# Substitutions in an antibody Fv designed against PrtN

The target was the pyocin activator protein PrtN from Sphingomonadales.

Target sequence: MHINRLVERFLREQNLPPTKFGRLAARDPRLVLDMRMGREVRPEMEVKLRQYIASYHEAAAAERNKAA

Starting heavy (HC) and light (LC) chains, each numbered sequentially: VH: QVQLVQSGAEVKKPGASVKVSCKASGYTYTNSYSHWVRQAPGQGLEWMGYIRLADGYKKYAQNFQDRVTMTRDTSISTAYMELSRLRSDDTAVYYCARESFTWDAALYLAYWGQGTTVTVSS VL: DIVMSQSPSSLSASVGDRVTITCKSSQSLYEELDGYDFLAWYQQKPGKSPKLLIYWASNLQSGVPDRFSGSGSGTDFTLTISSLQPEDFATYYCQQSLLVVTFGQGTKLEIK

Here is the predicted structure of the unmutated complex.
């Protein structure tokens, strides 16, 4: 899946602000808005974004287990 | 405290180029964007583009796409804007500006340089 | 391109007056997931650099007097000065940052 599509799906599914995602995942609050405008994501950044998404899901699962 | 200090006034002839510098002090957030905005005499603000200081990613306004070059030197906390093939209607004050780095306040220009007057006369 | 239109182009008012300035965008500035409108207001006094007043349509920048407020959403936005002071003589600009950056043409406020 193309990284742009992956990020947009993730944000919608998690109801996560694009600017917050960019800041936390890449320290770049414009990242998602610029990706929508054609910014090319380099391989190193793509790995960083994918790792952030995976860590987000791990943290969410850990919080659910604590509440259980 | 954050301070943006720009290079001094320039007088140029049509067809020349100008390069304006913008040095930041007291600003520790290197992942921010440096914006350039100009203002012709008696006119409004015109956005020219931005450059991300950390990696040099840049976006230019369509009107300037083929004449503007933005660069930076992170070792001296300085951004640059170069405008080529100058015309008399490029006479303006050129501002650099940077974003606030508060987590909730992205995409607005909290810090401005003092402005650099560029006069293009035949 | 998102076009930003301000009205009025200029106005005169007295100290103590309530002043409103409007800004319209050619497209919605609202981002659903952020939950904000990407609209800012700036003040510029003669011979000075612009100063940020309001970000995200209604958030007051630190150090800005609370007589300034912003409102609106989508395409229609308003800057309000609740009780005009002599130091508020300036030109005011709205700015969108959803699709690159665009400024309105400005509103000049003169104090009688």
């Amino acid at each position: 899946m193309h990284i742009n599509r992956l990020v947009e799906r993730f944000l919608r599914e998690q109801n996560l602000p694009p600017t917050k995602f960019g800041r936390l995942a890449a320290r770049d609050p414009r990242l998602v808005l610029d990706m929508r405008m054609g910014r090319e994501v380099r391989p190193e950044m793509e790995v960083k974004l994918r790792q952030y998404i995976a860590s987000y899901h791990e943290a969410a699962a850990a919080e659910r287990n604590k509440a259980a | 405290q954050v301070q943006l200090v720009q290079s001094g006034a320039e007088v140029k002839k049509p067809g020349a180029s100008v390069k304006v510098s913008c040095k930041a002090s007291g600003y520790t957030y290197t992942n921010s964007y440096s914006h350039w905005v100009r203002q012709a005499p008696g006119q409004g603000l015109e956005w020219m583009g931005y450059i991300r200081l950390a990696d040099g990613y840049k976006k230019y306004a369509q009107n300037f796409q083929d004449r503007v070059t933005m660069t930076r030197d992170t070792s001296i906390s300085t951004a640059y804007m170069e405008l080529s093939r100058l015309r008399s209607d490029d006479t303006a004050v050129y501002y650099c500006a940077r974003e606030s780095f508060t987590w909730d306040a992205a995409l607005y220009l909290a810090y401005w340089g003092q402005g650099t007057t560029v006069t293009v006369s035949s | 391109d998102i076009v930003m239109s301000q009205s009025p182009s200029s106005l005169s008012a007295s100290v103590g007056d309530r002043v409103t300035i409007t800004c319209k965008s050619s497209q919605s500035l609202y981002e659903e997931l952020d939950g904000y409108d990407f609209l800012a207001w700036y003040q510029q006094k003669p011979g000075k650099s612009p100063k940020l007043l309001i970000y995200w349509a209604s958030n007051l920048q630190s150090g800005v007097p609370d007589r300034f407020s912003g409102s609106g959403s989508g395409t229609d936005f308003t800057l309000t000065i609740s009780s005009l002071q002599p130091e508020d003589f300036a030109t005011y600009y709205c700015q969108q940052s959803l699709l690159v950056v665009t400024f309105g043409q400005g509103t000049k406020l003169e104090i009688k």

All structures and effects on binding were computed, not measured.

## Design 1

The first design had aspartate in place of HC Trp103 and glycine in place of LC Val100. The tryptophan had rested against target Arg23 and made a backbone hydrogen bond to it, while the valine had grazed target Met37.

The predicted effect was strongly positive, and this became the current lead. Asp103 only brushed target Arg23, as Gly100 did target Arg30 and Met37. An acid may suit this arginine-rich surface, but these sparse contacts did not explain the gain, and neither substitution was tested alone.

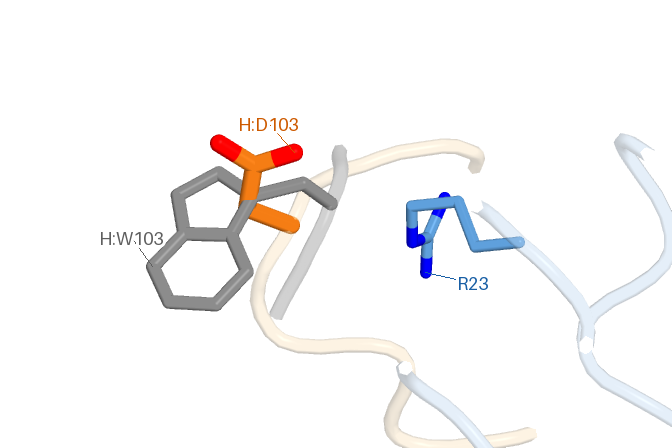
Aspartate (orange) in place of HC Trp103 (gray), with target Arg23 (blue). Here and below, any dashes link polar atoms that lie close in one sampled model; only those that persist from model to model count as bonds in the text.

## Design 2

Aspartate was put in place of HC Ala106, which had no stable target contact in the current lead, and tyrosine in place of LC Val101, which had lightly touched target Arg30.

The pair came out ahead in the prediction and was kept. Asp106 formed a salt bridge with target Arg23 and lay against target Pro29. Target Arg30 packed against Tyr101 and gained hydrogen bonds to HC Tyr50 and the LC Ser97 backbone, but lost its salt bridge with HC Glu99. Closer engagement of either arginine could have supplied the benefit.

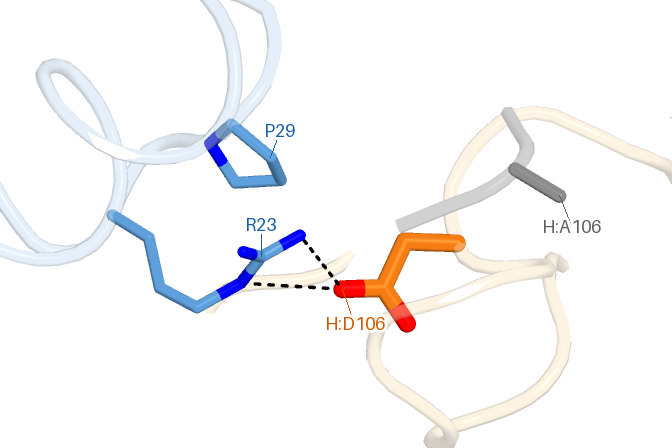
Aspartate in place of HC Ala106, with target Arg23 and Pro29 and the earlier binder overlaid on the new pose.

## Design 3

This design carried histidine in place of LC Leu33, which had nestled against target Leu11, Asn15 and Pro18.

It came out far behind the current lead in the prediction and was dropped. Histidine hydrogen-bonded to target Asn15, but this apparently could not make up for the lost nonpolar packing.

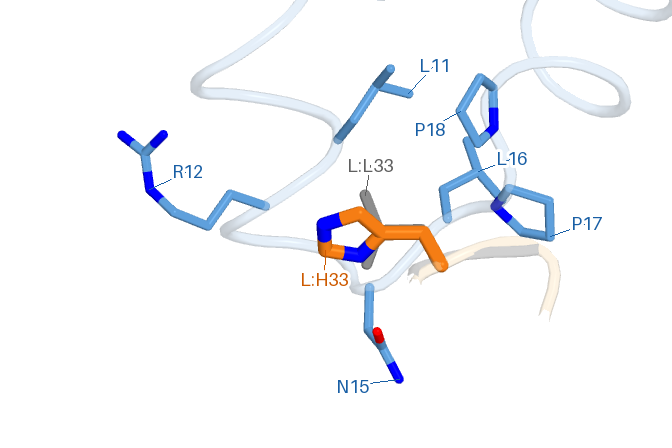
Histidine in place of LC Leu33, with target residues including Leu11, Asn15 and Pro18.

## Design 4

Threonine was tried in place of HC Asp106, the salt-bridge partner of target Arg23 and a neighbour of target Pro29.

The predicted effect was neutral, so aspartate stayed. Threonine made no lasting target contact, while the LC Leu98 backbone gained a hydrogen bond to target Arg30. Either the salt bridge contributed little or the new bond offset its loss.

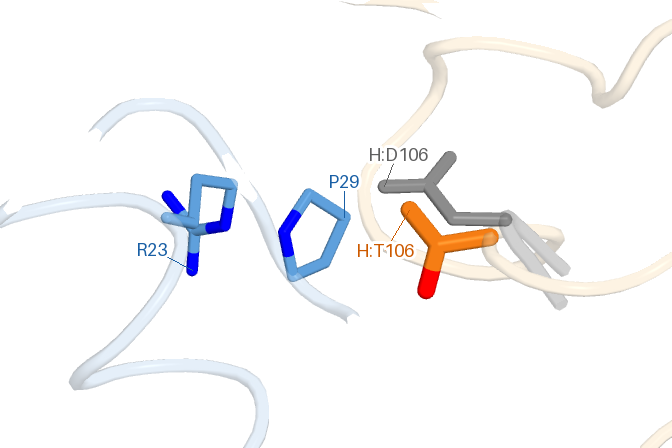
Threonine in place of HC Asp106, with target Arg23 and Pro29.

## Design 5

Lysine went in place of LC Leu99, which had packed against target Met37.

In the prediction this design came out ahead, becoming the current lead. Lysine kept the same contact, plausibly through the hydrocarbon part of its side chain. No new interaction accounted for the improvement.

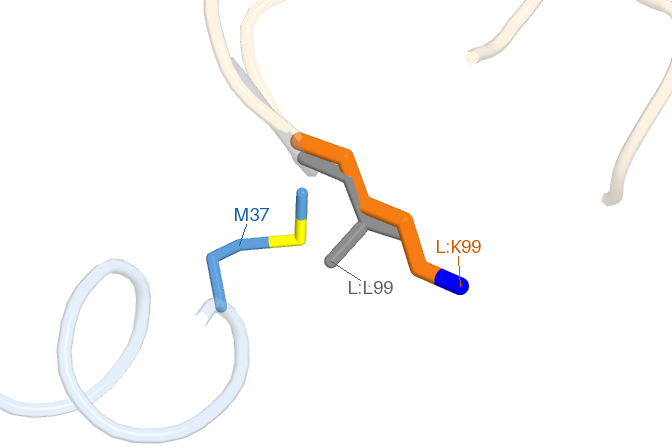
Lysine in place of LC Leu99, with target Met37.

## Design 6

Leucine in place of LC Asp34 was combined with arginine in place of LC Lys99. The aspartate had touched target Pro17 and Thr19, hydrogen-bonding to the latter, and the lysine had rested on target Met37.

The predicted effect was strongly negative, and neither substitution was kept. The complex could not be modelled with confidence. Leucine's side chain cannot hydrogen-bond to threonine, a possible cause, although the arginine may also have contributed.

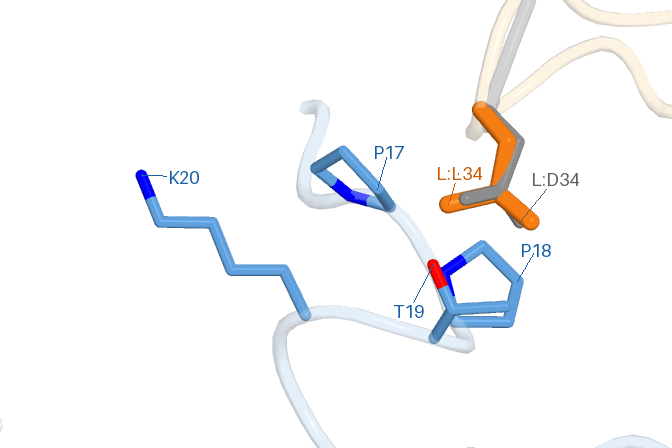
Leucine in place of LC Asp34, overlaid on the earlier pose, with target Pro17, Pro18, Thr19 and Lys20.

## Design 7

Here aspartate stood in place of HC Tyr50 and isoleucine in place of LC Asp34. The tyrosine had packed against target Arg30 and hydrogen-bonded to both it and target Asp34. LC Asp34 had contacted target Pro17 and Thr19.

This design came out far behind in the prediction and was set aside. No reliable binding arrangement emerged. Lost hydrogen bonds at either site could have been responsible.

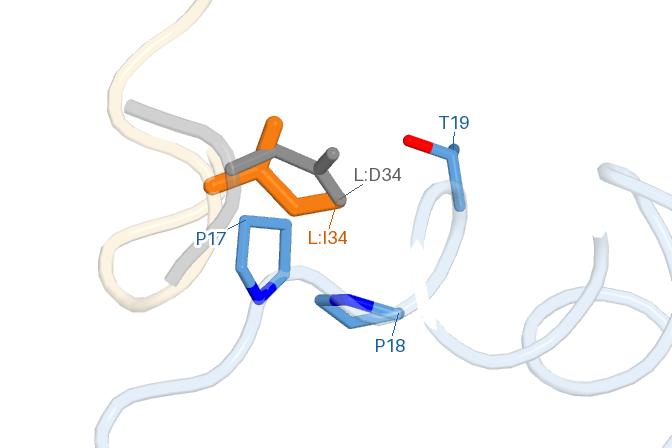
Isoleucine in place of LC Asp34, overlaid on the earlier pose, with target Pro17, Pro18 and Thr19.

## Design 8

Isoleucine in place of LC Asp34, the residue contacting target Pro17 and Thr19, was then examined alone.

Its predicted effect was strongly negative, leaving the current lead unchanged. Isoleucine still touched target Pro17 but lost both the packing and the hydrogen bond with target Thr19. A need for a polar partner at that hydroxyl would fit this result as well as designs 6 and 7.

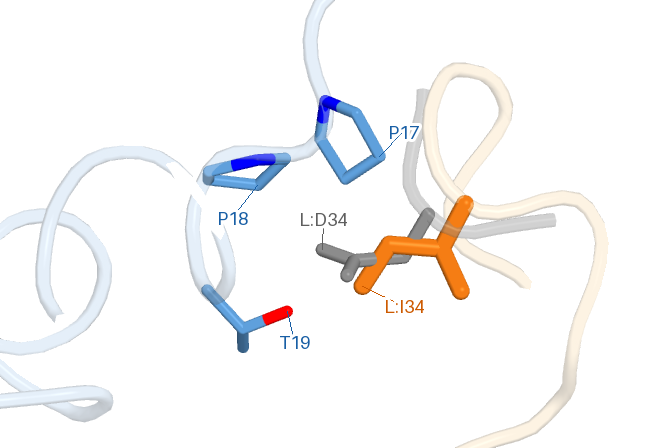
Isoleucine in place of LC Asp34, with target Pro17, Pro18 and Thr19.

## Design 9

Tryptophan in place of HC Asn31 accompanied tyrosine in place of LC Leu33. The asparagine had lain against target Arg27, and the leucine against target Leu11, Asn15 and Pro18.

The combination came out far behind in the prediction and was discarded. Tryptophan retained the Arg27 contact, tyrosine kept only the one with Asn15, and HC Tyr57 lost its packing against target Asp34. As with histidine in design 3, a flat ring may have fitted the leucine site poorly, though the two substitutions were not separated.

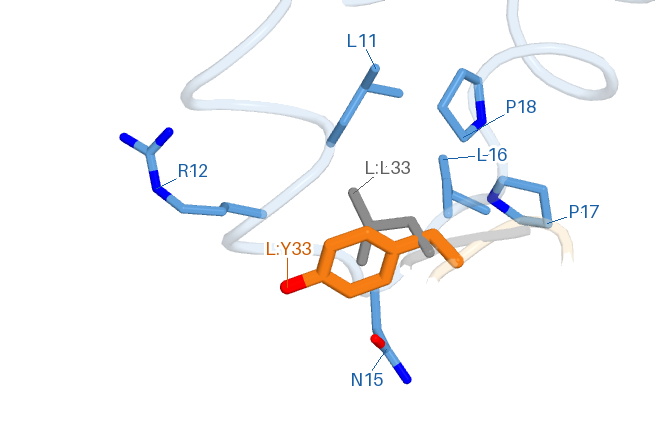
Tyrosine in place of LC Leu33, with target residues including Leu11, Asn15 and Pro18.

## Design 10

Valine was introduced in place of LC Ser97, whose backbone had hydrogen-bonded to target Arg30.

A positive predicted effect made this the current lead. The backbone bond, which needs no side-chain hydroxyl, persisted. Elsewhere, HC Asp103 exchanged a salt bridge it had by then formed with target Arg23 for a backbone hydrogen bond. Valine may have steadied its loop, but the contacts gave no clear explanation.

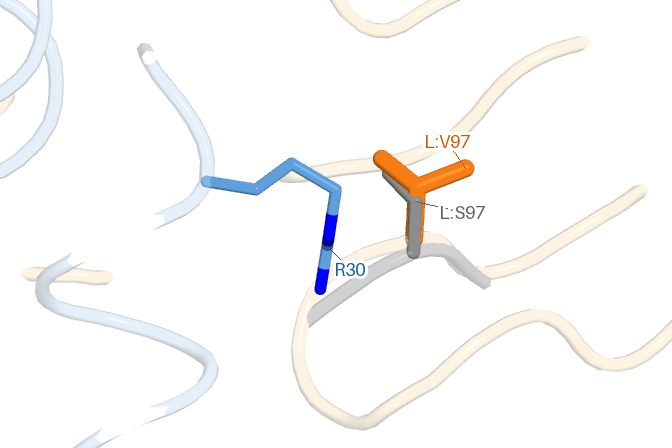
Valine in place of LC Ser97, with target Arg30.

## Design 11

This design had phenylalanine in place of HC Arg52. The arginine had packed and formed a salt bridge with target Asp28, and had hydrogen-bonded to the backbone of target Ala26 and Arg27.

It came out about level in the prediction, and arginine was retained. Phenylalanine preserved only the packing, suggesting that the polar bonds gave little net benefit, perhaps because of the cost of removing water from charged groups.

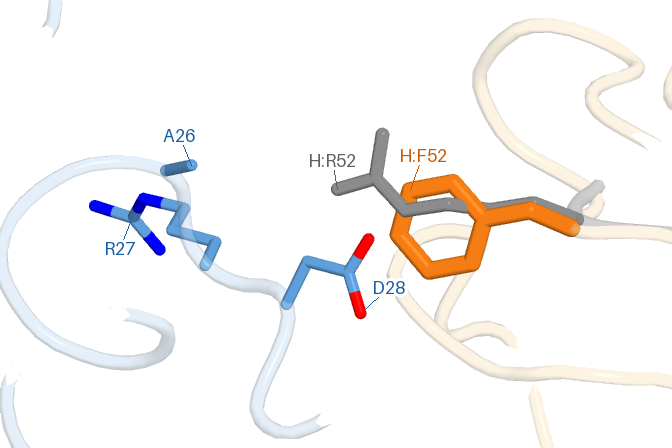
Phenylalanine in place of HC Arg52, with target Ala26, Arg27 and Asp28.

## Design 12

Phenylalanine was put in place of HC Tyr108, which had no persistent contact with the target.

The predicted effect was negligible, and tyrosine stayed. Phenylalanine also made no stable contact, so the hydroxyl appeared unimportant to the interface.

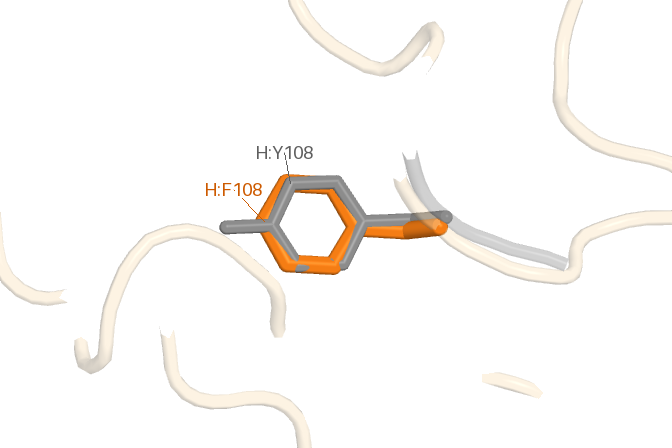
Phenylalanine in place of HC Tyr108, with no target residue near enough to show.

## Design 13

Proline was tried in place of LC Lys99, which had lain against target Met37.

With a strongly negative predicted effect, it was not adopted. The binder could not be placed reliably on the target. Proline restricts the backbone and lacks an amide hydrogen, so it may have distorted the loop that met target Arg30 and Met37.

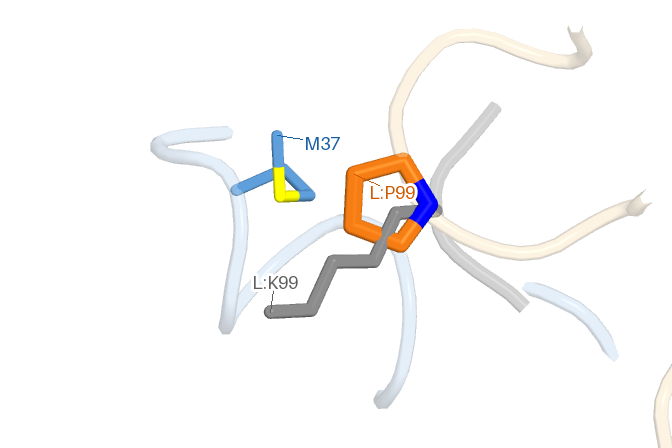
Proline in place of LC Lys99, with target Met37.

## Design 14

Valine went in place of HC Ala110, a residue without a steady partner on the target.

The design came out roughly even with the current lead in the prediction and was not carried forward. Valine found no partner either, and its extra bulk was apparently tolerated.

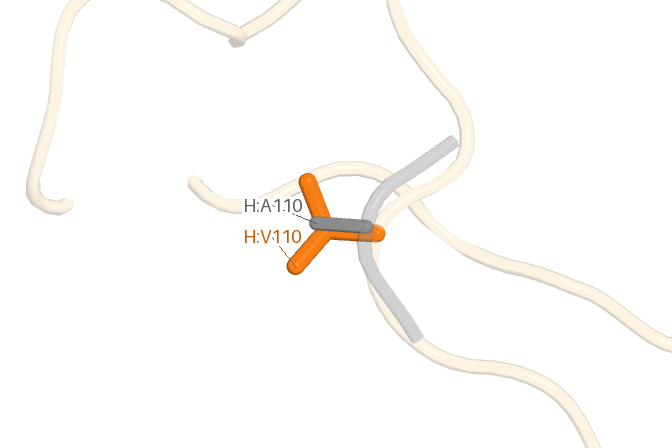
Valine in place of HC Ala110, with no target residue close enough to draw.

## Design 15

Threonine was introduced in place of HC Ala105, which had not consistently touched the target.

The predicted effect was neutral, and the current lead stood. Threonine made no stable contact itself. Nearby HC Asp103 regained its salt bridge with target Arg23, again suggesting that charge pairing there added little.

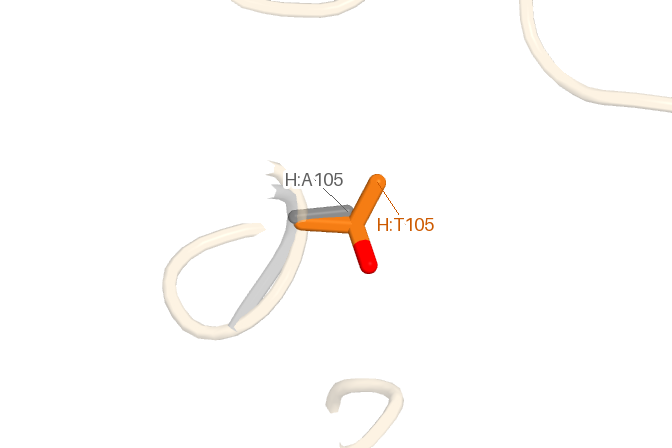
Threonine in place of HC Ala105, with no target residue within drawing range.

## Overall result

Design 10 was the best overall, coming out far ahead of the starting Fv in the prediction, with a confidently modelled interface. Its substituted residues were HC Asp103 and Asp106, and LC Val97, Lys99, Gly100 and Tyr101.

Final sequences: VH: QVQLVQSGAEVKKPGASVKVSCKASGYTYTNSYSHWVRQAPGQGLEWMGYIRLADGYKKYAQNFQDRVTMTRDTSISTAYMELSRLRSDDTAVYYCARESFTDDADLYLAYWGQGTTVTVSS VL: DIVMSQSPSSLSASVGDRVTITCKSSQSLYEELDGYDFLAWYQQKPGKSPKLLIYWASNLQSGVPDRFSGSGSGTDFTLTISSLQPEDFATYYCQQVLKGYTFGQGTKLEIK

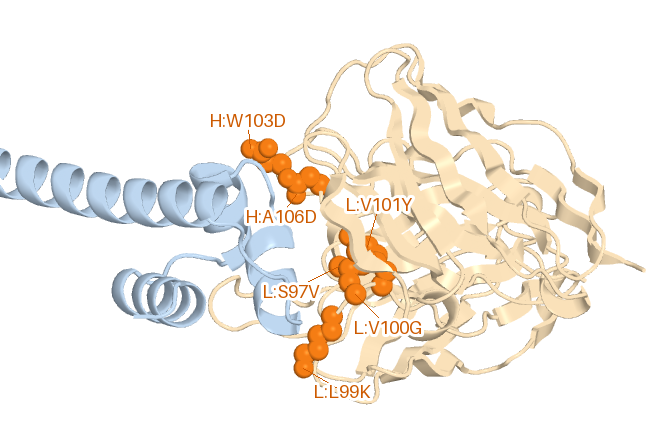
The final complex, with the target pale blue, the binder pale orange and side chains that differ from the start as orange spheres.

## What the predictions favored

The clearest preferences lay in the first LC binding loop. The predictions favored aliphatic leucine at LC 33, against target Leu11, Asn15 and Pro18, and hydrogen-bonding aspartate at LC 34, beside target Thr19. Against target Met37, they preferred lysine to leucine at LC 99.

The favored design surrounded target Arg30 with HC Tyr33, HC Tyr50, HC Leu107 and LC Tyr101, plus a backbone hydrogen bond from LC 97, where valine outperformed serine. Aspartates at HC 103 and 106 faced target Arg23, although individual salt bridges there and at target Asp28 appeared dispensable. Modest changes at HC 105, 108 and 110, which lacked steady target contacts, brought no predicted benefit.

The predictions argued against histidine at LC 33, a branched hydrophobic residue at LC 34 and proline at LC 99. Tyrosine at LC 33, arginine at LC 99, tryptophan at HC 31 and aspartate at HC 50 also warrant caution, though each was disfavored only as part of a pair.